Mutating a minibinder against ribosomal protein uL24

The starting design is a 73-residue minibinder that lays its first two helices against archaeal uL24, a protein of the large ribosomal subunit. All structures and binding outcomes here are computed predictions, not measurements.

Target: MVSLKPSKQRRLLHTLPLHQRKKLLIAKVSDEIASQYGIKRIRVRKGDTVRVMRGSHNGKEGKVTEINTRTGRLAIEGITRKKADGTPVYLWIHASKVMITKLDLSDPRRREKLEKSKK

Starting design: SDIEEVENIYKEALEGVDDDLEFARERFKVLRNSYRFLYRALKSPSERRELLEMYRRLRKKFEEKIRELEARQ

Here is the predicted structure of the unmutated complex.
């Protein structure tokens, strides 16, 4: 998300450099992806398909629709809850709780980096 | 608090390393680097003490996990 939700409070996570916050978005990949690219983990991106591996939504799978780099959390297609007024909102899930099952390869820079990882 | 939020994030990050020793070590390094940065950014002695206590709790958890994983190798 390029536009940050306005915050009136100073948050410790805002003081960390972006590259350190992005390390919290690293998630394990499925065995299939690991075999294909020779990697164990990669930073989650919008468009990746992930499966929730822990918590109340364990086993649910969906496409990542939004990423909050400040908190390391993901919004996943089909995983929502209702506010008190009935409006559906995404349930934000930490990248540490998910496994990537399908990579979004639309970004050629990402594809090139993955091809280098194969050796 | 903000410090509690940081602590929860790293607790979840530790759980996400599962049985991967290399990942546990990488996440511990990220924790240490984050602590060092946040310590310099905080000016209040009470906030610095709270941050130090948070780091000590997390360090203990990471070190215990890493020792457990090393013993399996």
């Amino acid at each position: 998300m390029v536009s940050l939700k306005p915050s009136k409070q100073r948050r410790l996570l805002h003081t960390l450099p972006l590259h350190q916050r992005k390390k919290l978005l690293i998630a394990k990949v499925s065995d299939e992806i690991a075999s294909q690219y020779g990697i164990k983990r990669i930073r989650v991106r919008k468009g990746d398909t992930v499966r929730v591996m822990r918590g109340s939504h364990n086993g649910k799978e969906g496409k990542v629709t939004e990423i909050n780099t400040r908190t390391g959390r993901l919004a996943i297609e089909g995983i929502t809850r209702k506010k008190a007024d009935g409006t559906p909102v995404y349930l934000w899930i930490h990248a540490s709780k998910v496994m990537i099952t399908k990579l979004d390869l639309s970004d050629p820079r990402r594809r090139e980096k993955l091809e280098k990882s194969k050796k | 608090s903000d410090i509690e939020e940081v602590e929860n994030i790293y607790k979840e990050a530790l759980e996400g390393v599962d049985d991967d020793l290399e990942f546990a070590r990488e996440r511990f390094k990220v924790l240490r680097n984050s602590y060092r940065f946040l310590y310099r950014a905080l000016k209040s002695p009470s906030e610095r003490r709270e941050l130090l206590e948070m780091y000590r709790r997390l360090r203990k958890k990471f070190e215990e996990k890493i020792r457990e994983l090393e013993a399996r190798q």

Residues are the binder's unless marked as the target's. Hydrophobic side chains cover target Leu12, Leu13, Leu16 and Leu24, while acidic ones pair with target Lys28, Arg41 and Lys97. Each step mutates the parent, the best design so far, and only improvements carry forward.

Problem: Do proline in place of Asp20, valine in place of Phe23 and isoleucine in place of Arg27 damage the interface? Loop residue Asp20 pairs with target Arg41; on helix 2, Phe23 touches target Ile26 and Arg41, and Arg27 hydrogen-bonds to that isoleucine's backbone.

Solution: Yes, predicted binding suffers greatly, and no reliable pose emerges. Losing both an acid and a ring beside target Arg41 may be responsible.

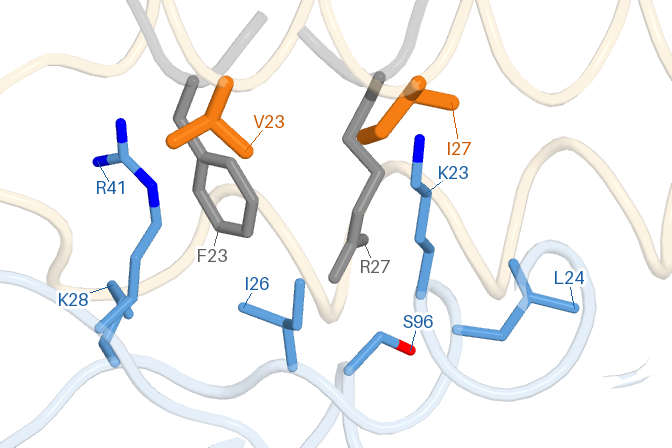
Val23 and Ile27 overlaid on the parent's pose near target Ile26 and Arg41, with old side chains gray, new ones orange and target residues blue. Here and below, any dashes link polar atoms that lie close in one sampled model; the discussion ignores those that don't recur across predictions.

Problem: Is threonine in place of Ile9, with tyrosine for Phe37 and arginine for Lys60, an upgrade? Ile9 touches target Leu13 and Leu24, Phe37 covers target Thr15, Leu16 and Pro17, and Lys60 has no lasting contact.

Solution: No, more of a predicted sidegrade. Thr9 only grazes the target, while Tyr37 hydrogen-bonds to the backbone of target Thr15, perhaps compensating.

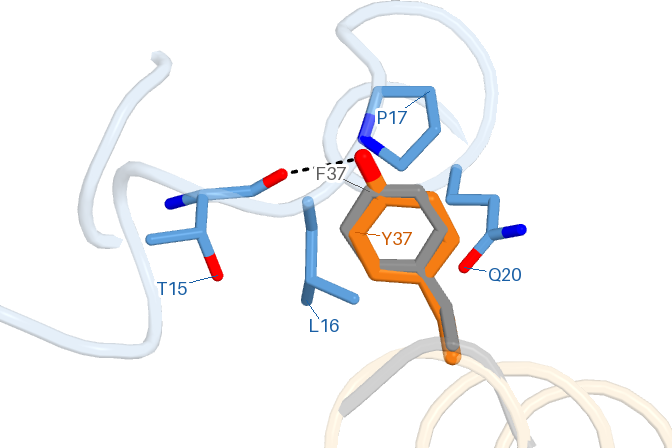
Tyrosine in place of Phe37, beside target Thr15, Leu16 and Pro17.

Problem: Would a variant with leucine in place of Glu12, methionine for Phe23 and threonine for Phe37 outcompete the parent? Both rings lie against the target, and Glu12, on helix 1, meets target His94, Ser96 and Lys97.

Solution: No, it is predicted to lose. Leu12 cannot form a salt bridge, and Met23 lets go of target Ile26; either could contribute.

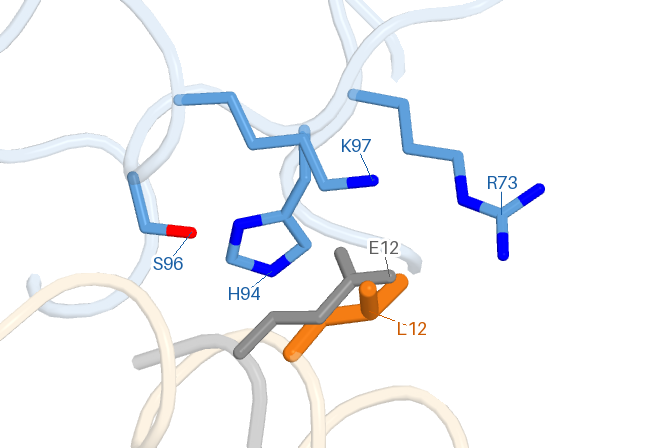
Leucine in place of Glu12, near target His94 and Lys97.

Problem: Do arginine in place of Glu12, glutamate for Ala13 and methionine for Asp20 harm the interface? Both original acids form salt bridges, and Ala13 brushes target Ser96.

Solution: Yes, modelled binding suffers badly, with no dependable pose. Reversing a charge near target Lys97 plausibly causes repulsion.

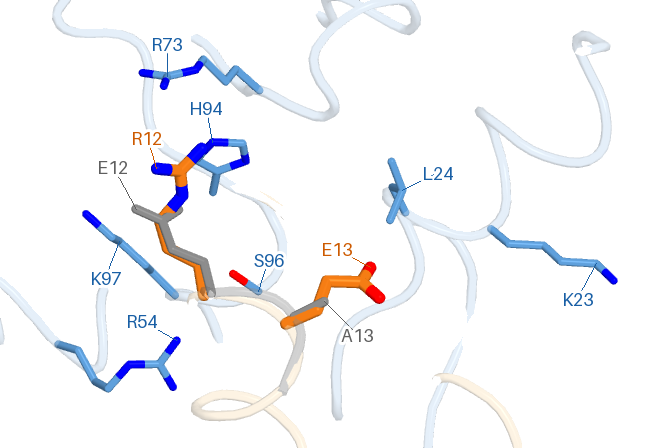
Arg12 and Glu13 overlaid on the parent's pose near target Ser96 and Lys97.

Problem: Are tryptophans in place of Asp2 and Glu26, with tyrosine for Val30, an upgrade? Asp2 touches target Arg11 and Leu12, Glu26 pairs with target Arg41, and Val30 meets target Lys23.

Solution: No, a predicted downgrade. All three rings find contacts, but the pose shifts and Glu12 loses its bond to target Ser96. The added bulk may displace the binder.

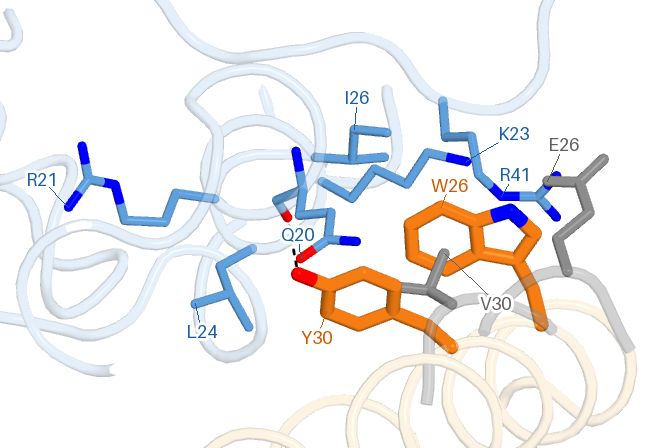
Trp26 and Tyr30 near target Gln20, Lys23 and Ile26.

Problem: Would tyrosines in place of Glu12 and Arg27, with histidine for Glu22, beat the parent? The old residues bond to target Lys97, Ile26 and Arg41, respectively.

Solution: No, the variant is expected to lose heavily and cannot be placed with confidence. Removing two acids probably suits this basic surface poorly.

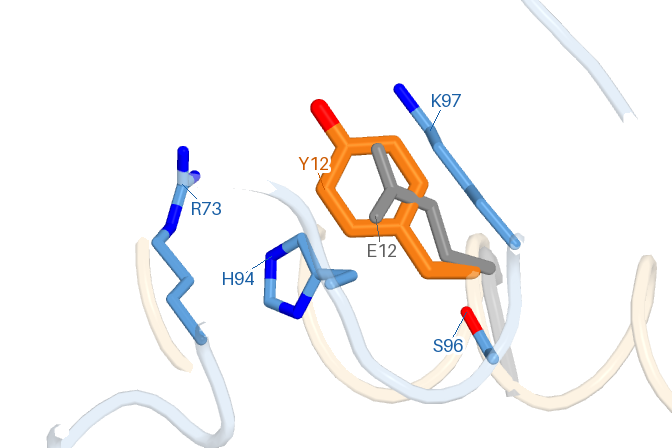
Tyrosine in place of Glu12, overlaid on the parent's pose near target His94 and Lys97.

Problem: Do methionine in place of Ala13, arginine for Lys60 and tyrosine for Phe62 damage the interface? Ala13 grazes target Ser96; the others, on helix 3, make no regular contact.

Solution: No, predicted binding benefits, and this becomes the parent. Met13 reaches target Leu24 as Ile9 leaves it. Its longer hydrophobic side chain may explain the gain, though it is not tested alone.

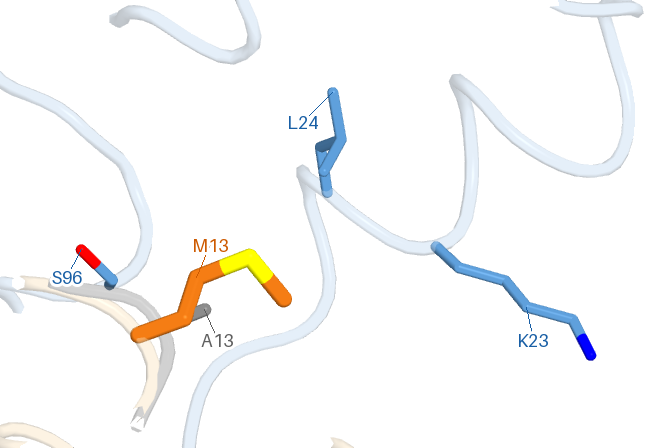
Methionine in place of Ala13, near target Leu24 and Ser96.

Problem: Is asparagine in place of Glu5, with isoleucine for Ala41 and leucine for Glu47, an upgrade? Glu5 skims target Arg73; the others, on helices 2 and 3, lack stable contacts.

Solution: No, a steep predicted downgrade, without a trustworthy pose. The parent's contacts do not explain it.

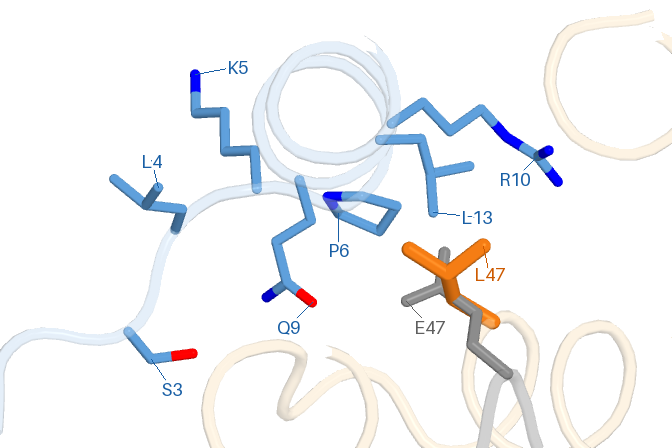
Leucine in place of Glu47, with target Lys5, Pro6 and Arg10.

Problem: Would leucine in place of Ile3, tyrosine for Phe23 and glycine for Arg27 outcompete the parent? Ile3 brushes target Leu12, Phe23 rests against target Lys28 and Arg41, and Arg27 bonds to target Ile26.

Solution: No, the variant is predicted to lose badly, and its pose is uncertain. The added hydroxyl may fit poorly, or glycine may loosen helix 2.

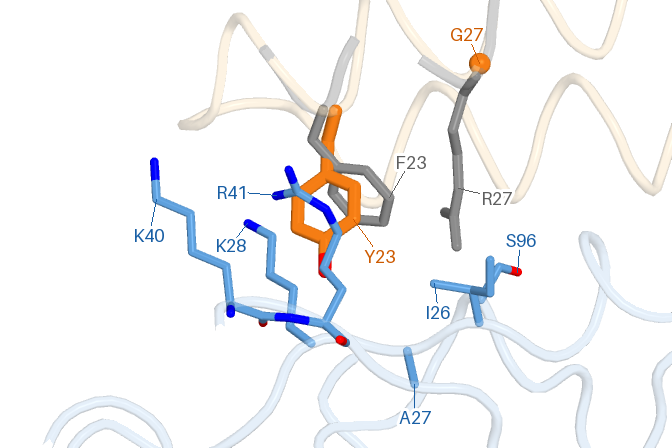
Tyr23 and Gly27 overlaid on the parent's pose near target Ile26, Lys28 and Arg41.

Problem: Do glutamates in place of Asn8 and Lys29, with tyrosine for Phe37, hurt the interface? Only Phe37 has steady contacts, with target Thr15, Leu16 and Pro17.

Solution: No, computed binding improves, and all three carry forward. Tyr37 keeps target Leu16 and Pro17, while Ala41 picks up target Thr15. Since Tyr37 earlier featured in a tie, extra negative charge may be helping against this basic target.

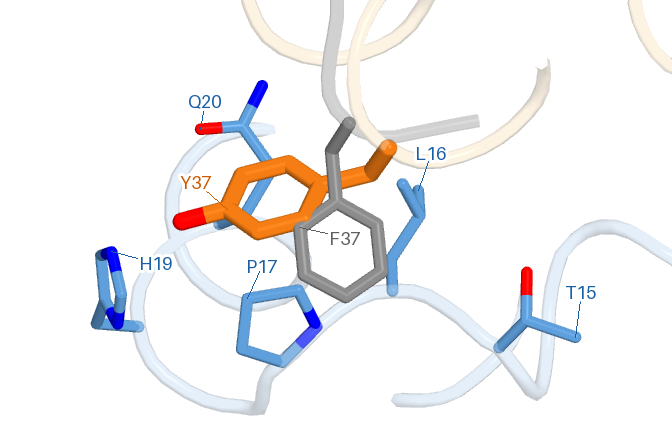
Tyrosine in place of Phe37, beside target Leu16 and Pro17.

Problem: Is alanine in place of Lys11, with serine for Val17 and asparagine for Arg27, an upgrade? Lys11 has no regular partner, Val17's backbone bonds to target Lys28, and Arg27 bonds to target Ile26.

Solution: Yes, a predicted upgrade, and the new parent. Ser17 grazes target Arg54, and Ala11 and Asn27 hold no contact, but Glu5 and Glu12 gain salt bridges to target Arg70 and Arg73. Shedding two positive charges may let the binder settle more favorably.

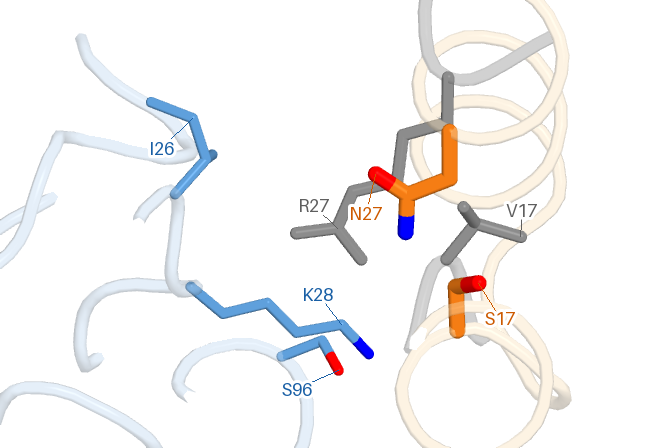
Asn27 and Ser17 with target Ile26, Lys28 and Ser96.

Problem: Would isoleucine in place of Tyr10, tryptophan for Phe23 and tyrosine for Ser34 beat the parent? Tyr10 touches target Leu24, Ser34 meets target Leu16, and Phe23 nestles among target Ile26, Lys28, Arg41 and Ser96.

Solution: No, a heavy loss is predicted. Ile10 scarcely reaches target Leu24, Tyr34 now touches it, and Trp23 and Asp20 lose target Lys28. The larger ring at 23 may disturb the neighboring charge pairs.

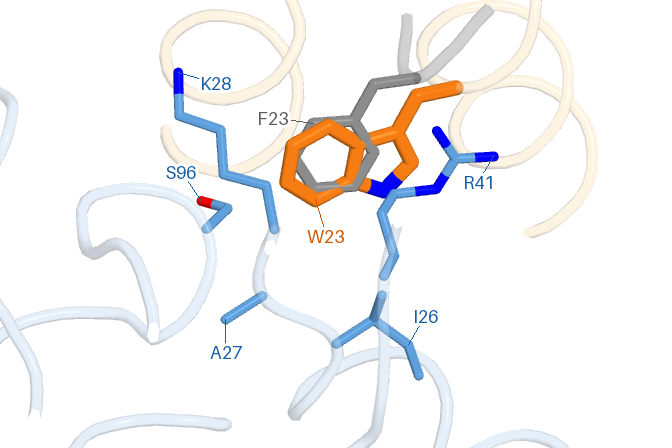
Tryptophan in place of Phe23, among target Ile26, Lys28 and Arg41.

Problem: Do threonine in place of Ile9, alanine for Met13 and arginine for Asn27 damage the interface? Ile9 now touches target Thr71, Met13 spans target Leu24 and His94, and Asn27 has no steady partner.

Solution: Yes, predicted binding suffers greatly. Thr9 meets target Leu24 and Arg27 regains target Ile26, but Ala13 makes only glancing contact. Lost packing and restored positive charge are both plausible causes.

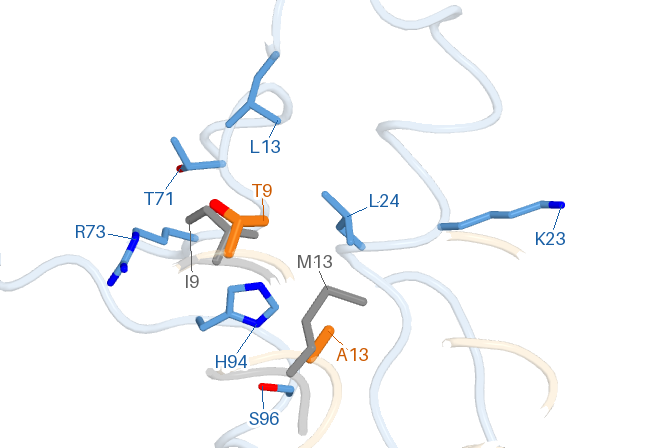
Thr9 and Ala13 near target Leu24, Thr71 and His94.

Problem: Is glutamate in place of Asp2, again with alanine for Met13 and arginine for Asn27, an upgrade? Asp2, at the start of helix 1, touches target Gln9 and Leu12.

Solution: No, a large predicted downgrade. Glu2 meets target Arg11 and Leu12, and Arg27 bonds to the target's backbone, yet Ala13 again hardly touches anything. Suspicion falls on the two mutations shared with the previous step, without separating them.

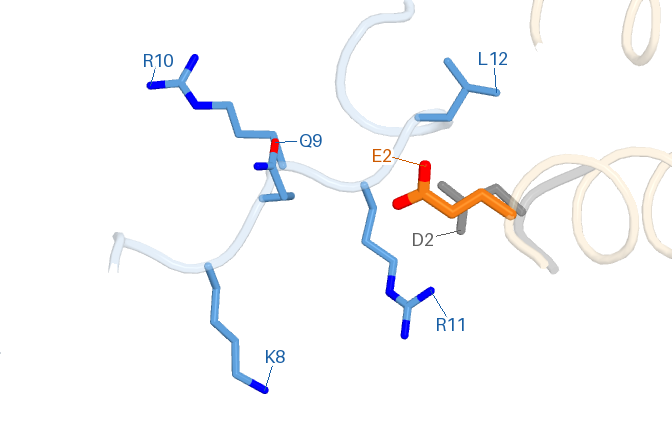
Glutamate in place of Asp2, near target Arg11 and Leu12.

Problem: Would glutamate in place of Asp2, leucine for Val30 and phenylalanine for Tyr37 outcompete the parent? Asp2 meets target Gln9 and Leu12, Val30 target Lys23, and Tyr37 target Leu16 and Pro17.

Solution: Plausibly not; as modelled, they look evenly matched. Glu2 pairs with target Arg10, Leu30 adds target Gln20, and Phe37 takes target Thr15 from Ala41. These conservative changes seem tolerated.

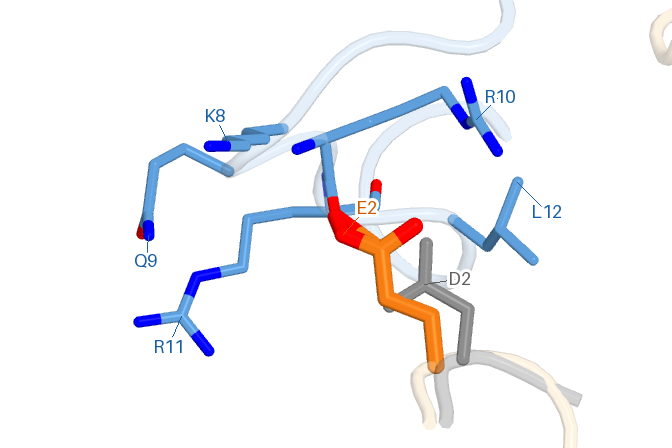
Glutamate in place of Asp2, near target Arg10 and Arg11.

Problem: Do glutamates in place of Asp2 and Ser46, with asparagine for Glu64, harm the interface? Asp2 touches target Gln9 and Leu12; the others, on helix 3, have no lasting contact.

Solution: No, predicted binding holds, and the parent stays. Glu2 bonds to the backbone of target Arg11 while Glu5 loses target Arg70, possibly an even trade.

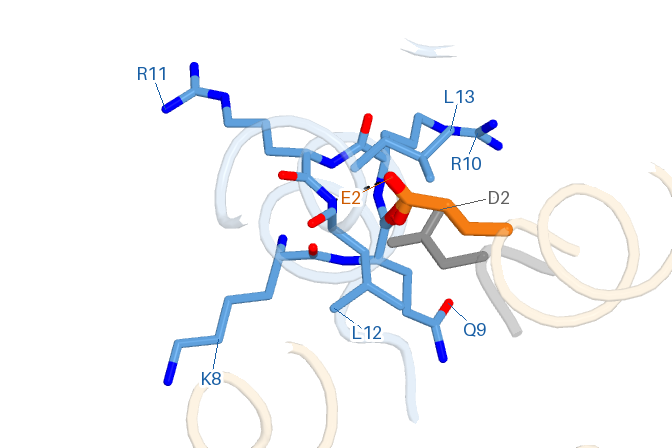
Glutamate in place of Asp2, beside target Arg10, Arg11 and Leu12.

The best design comes from the eleventh step and is predicted to bind far better than the start. It carries Glu8, Ala11, Met13, Ser17, Asn27, Glu29, Tyr37, Arg60 and Tyr62.

Final design: SDIEEVEEIYAEMLEGSDDDLEFARENFEVLRNSYRYLYRALKSPSERRELLEMYRRLRRKYEEKIRELEARQ

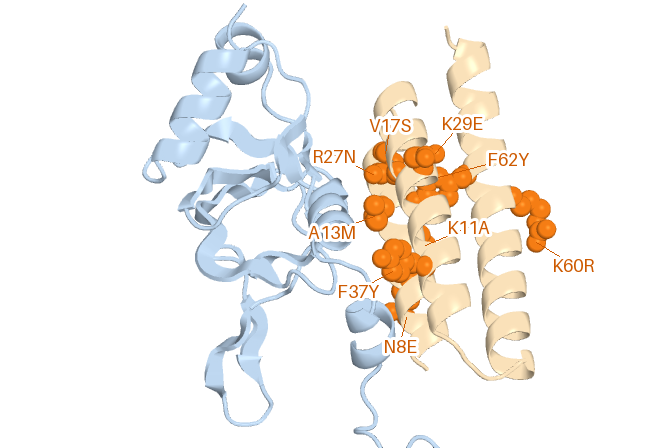
The final complex, target pale blue and binder pale orange, with side chains that differ from the start as orange spheres.

The predictions favor acidic side chains around hydrophobic contacts, although no mutation is tested alone. Glu5, Glu12 and Glu15 pair with target Arg70, Arg73 and Lys97, while the acids at 18 to 20, 22 and 26 engage target Lys28, Lys40, Arg41 and Arg54. Position 13 appears to want a long hydrophobic side chain reaching target Leu24 and His94, and position 23 a phenylalanine beside target Ile26. Val6, Tyr10, Leu38 and Leu42 cover the target's leucines. Either phenylalanine or tyrosine serves at 37, and either acid at 2.

The same predictions argue against removing the acids at 12, 20, 22 and 26, replacing Phe23, or putting large rings at 26 and 30 together. They also disfavor shrinking Met13 while restoring Arg27, even though the arginine adds hydrogen bonding.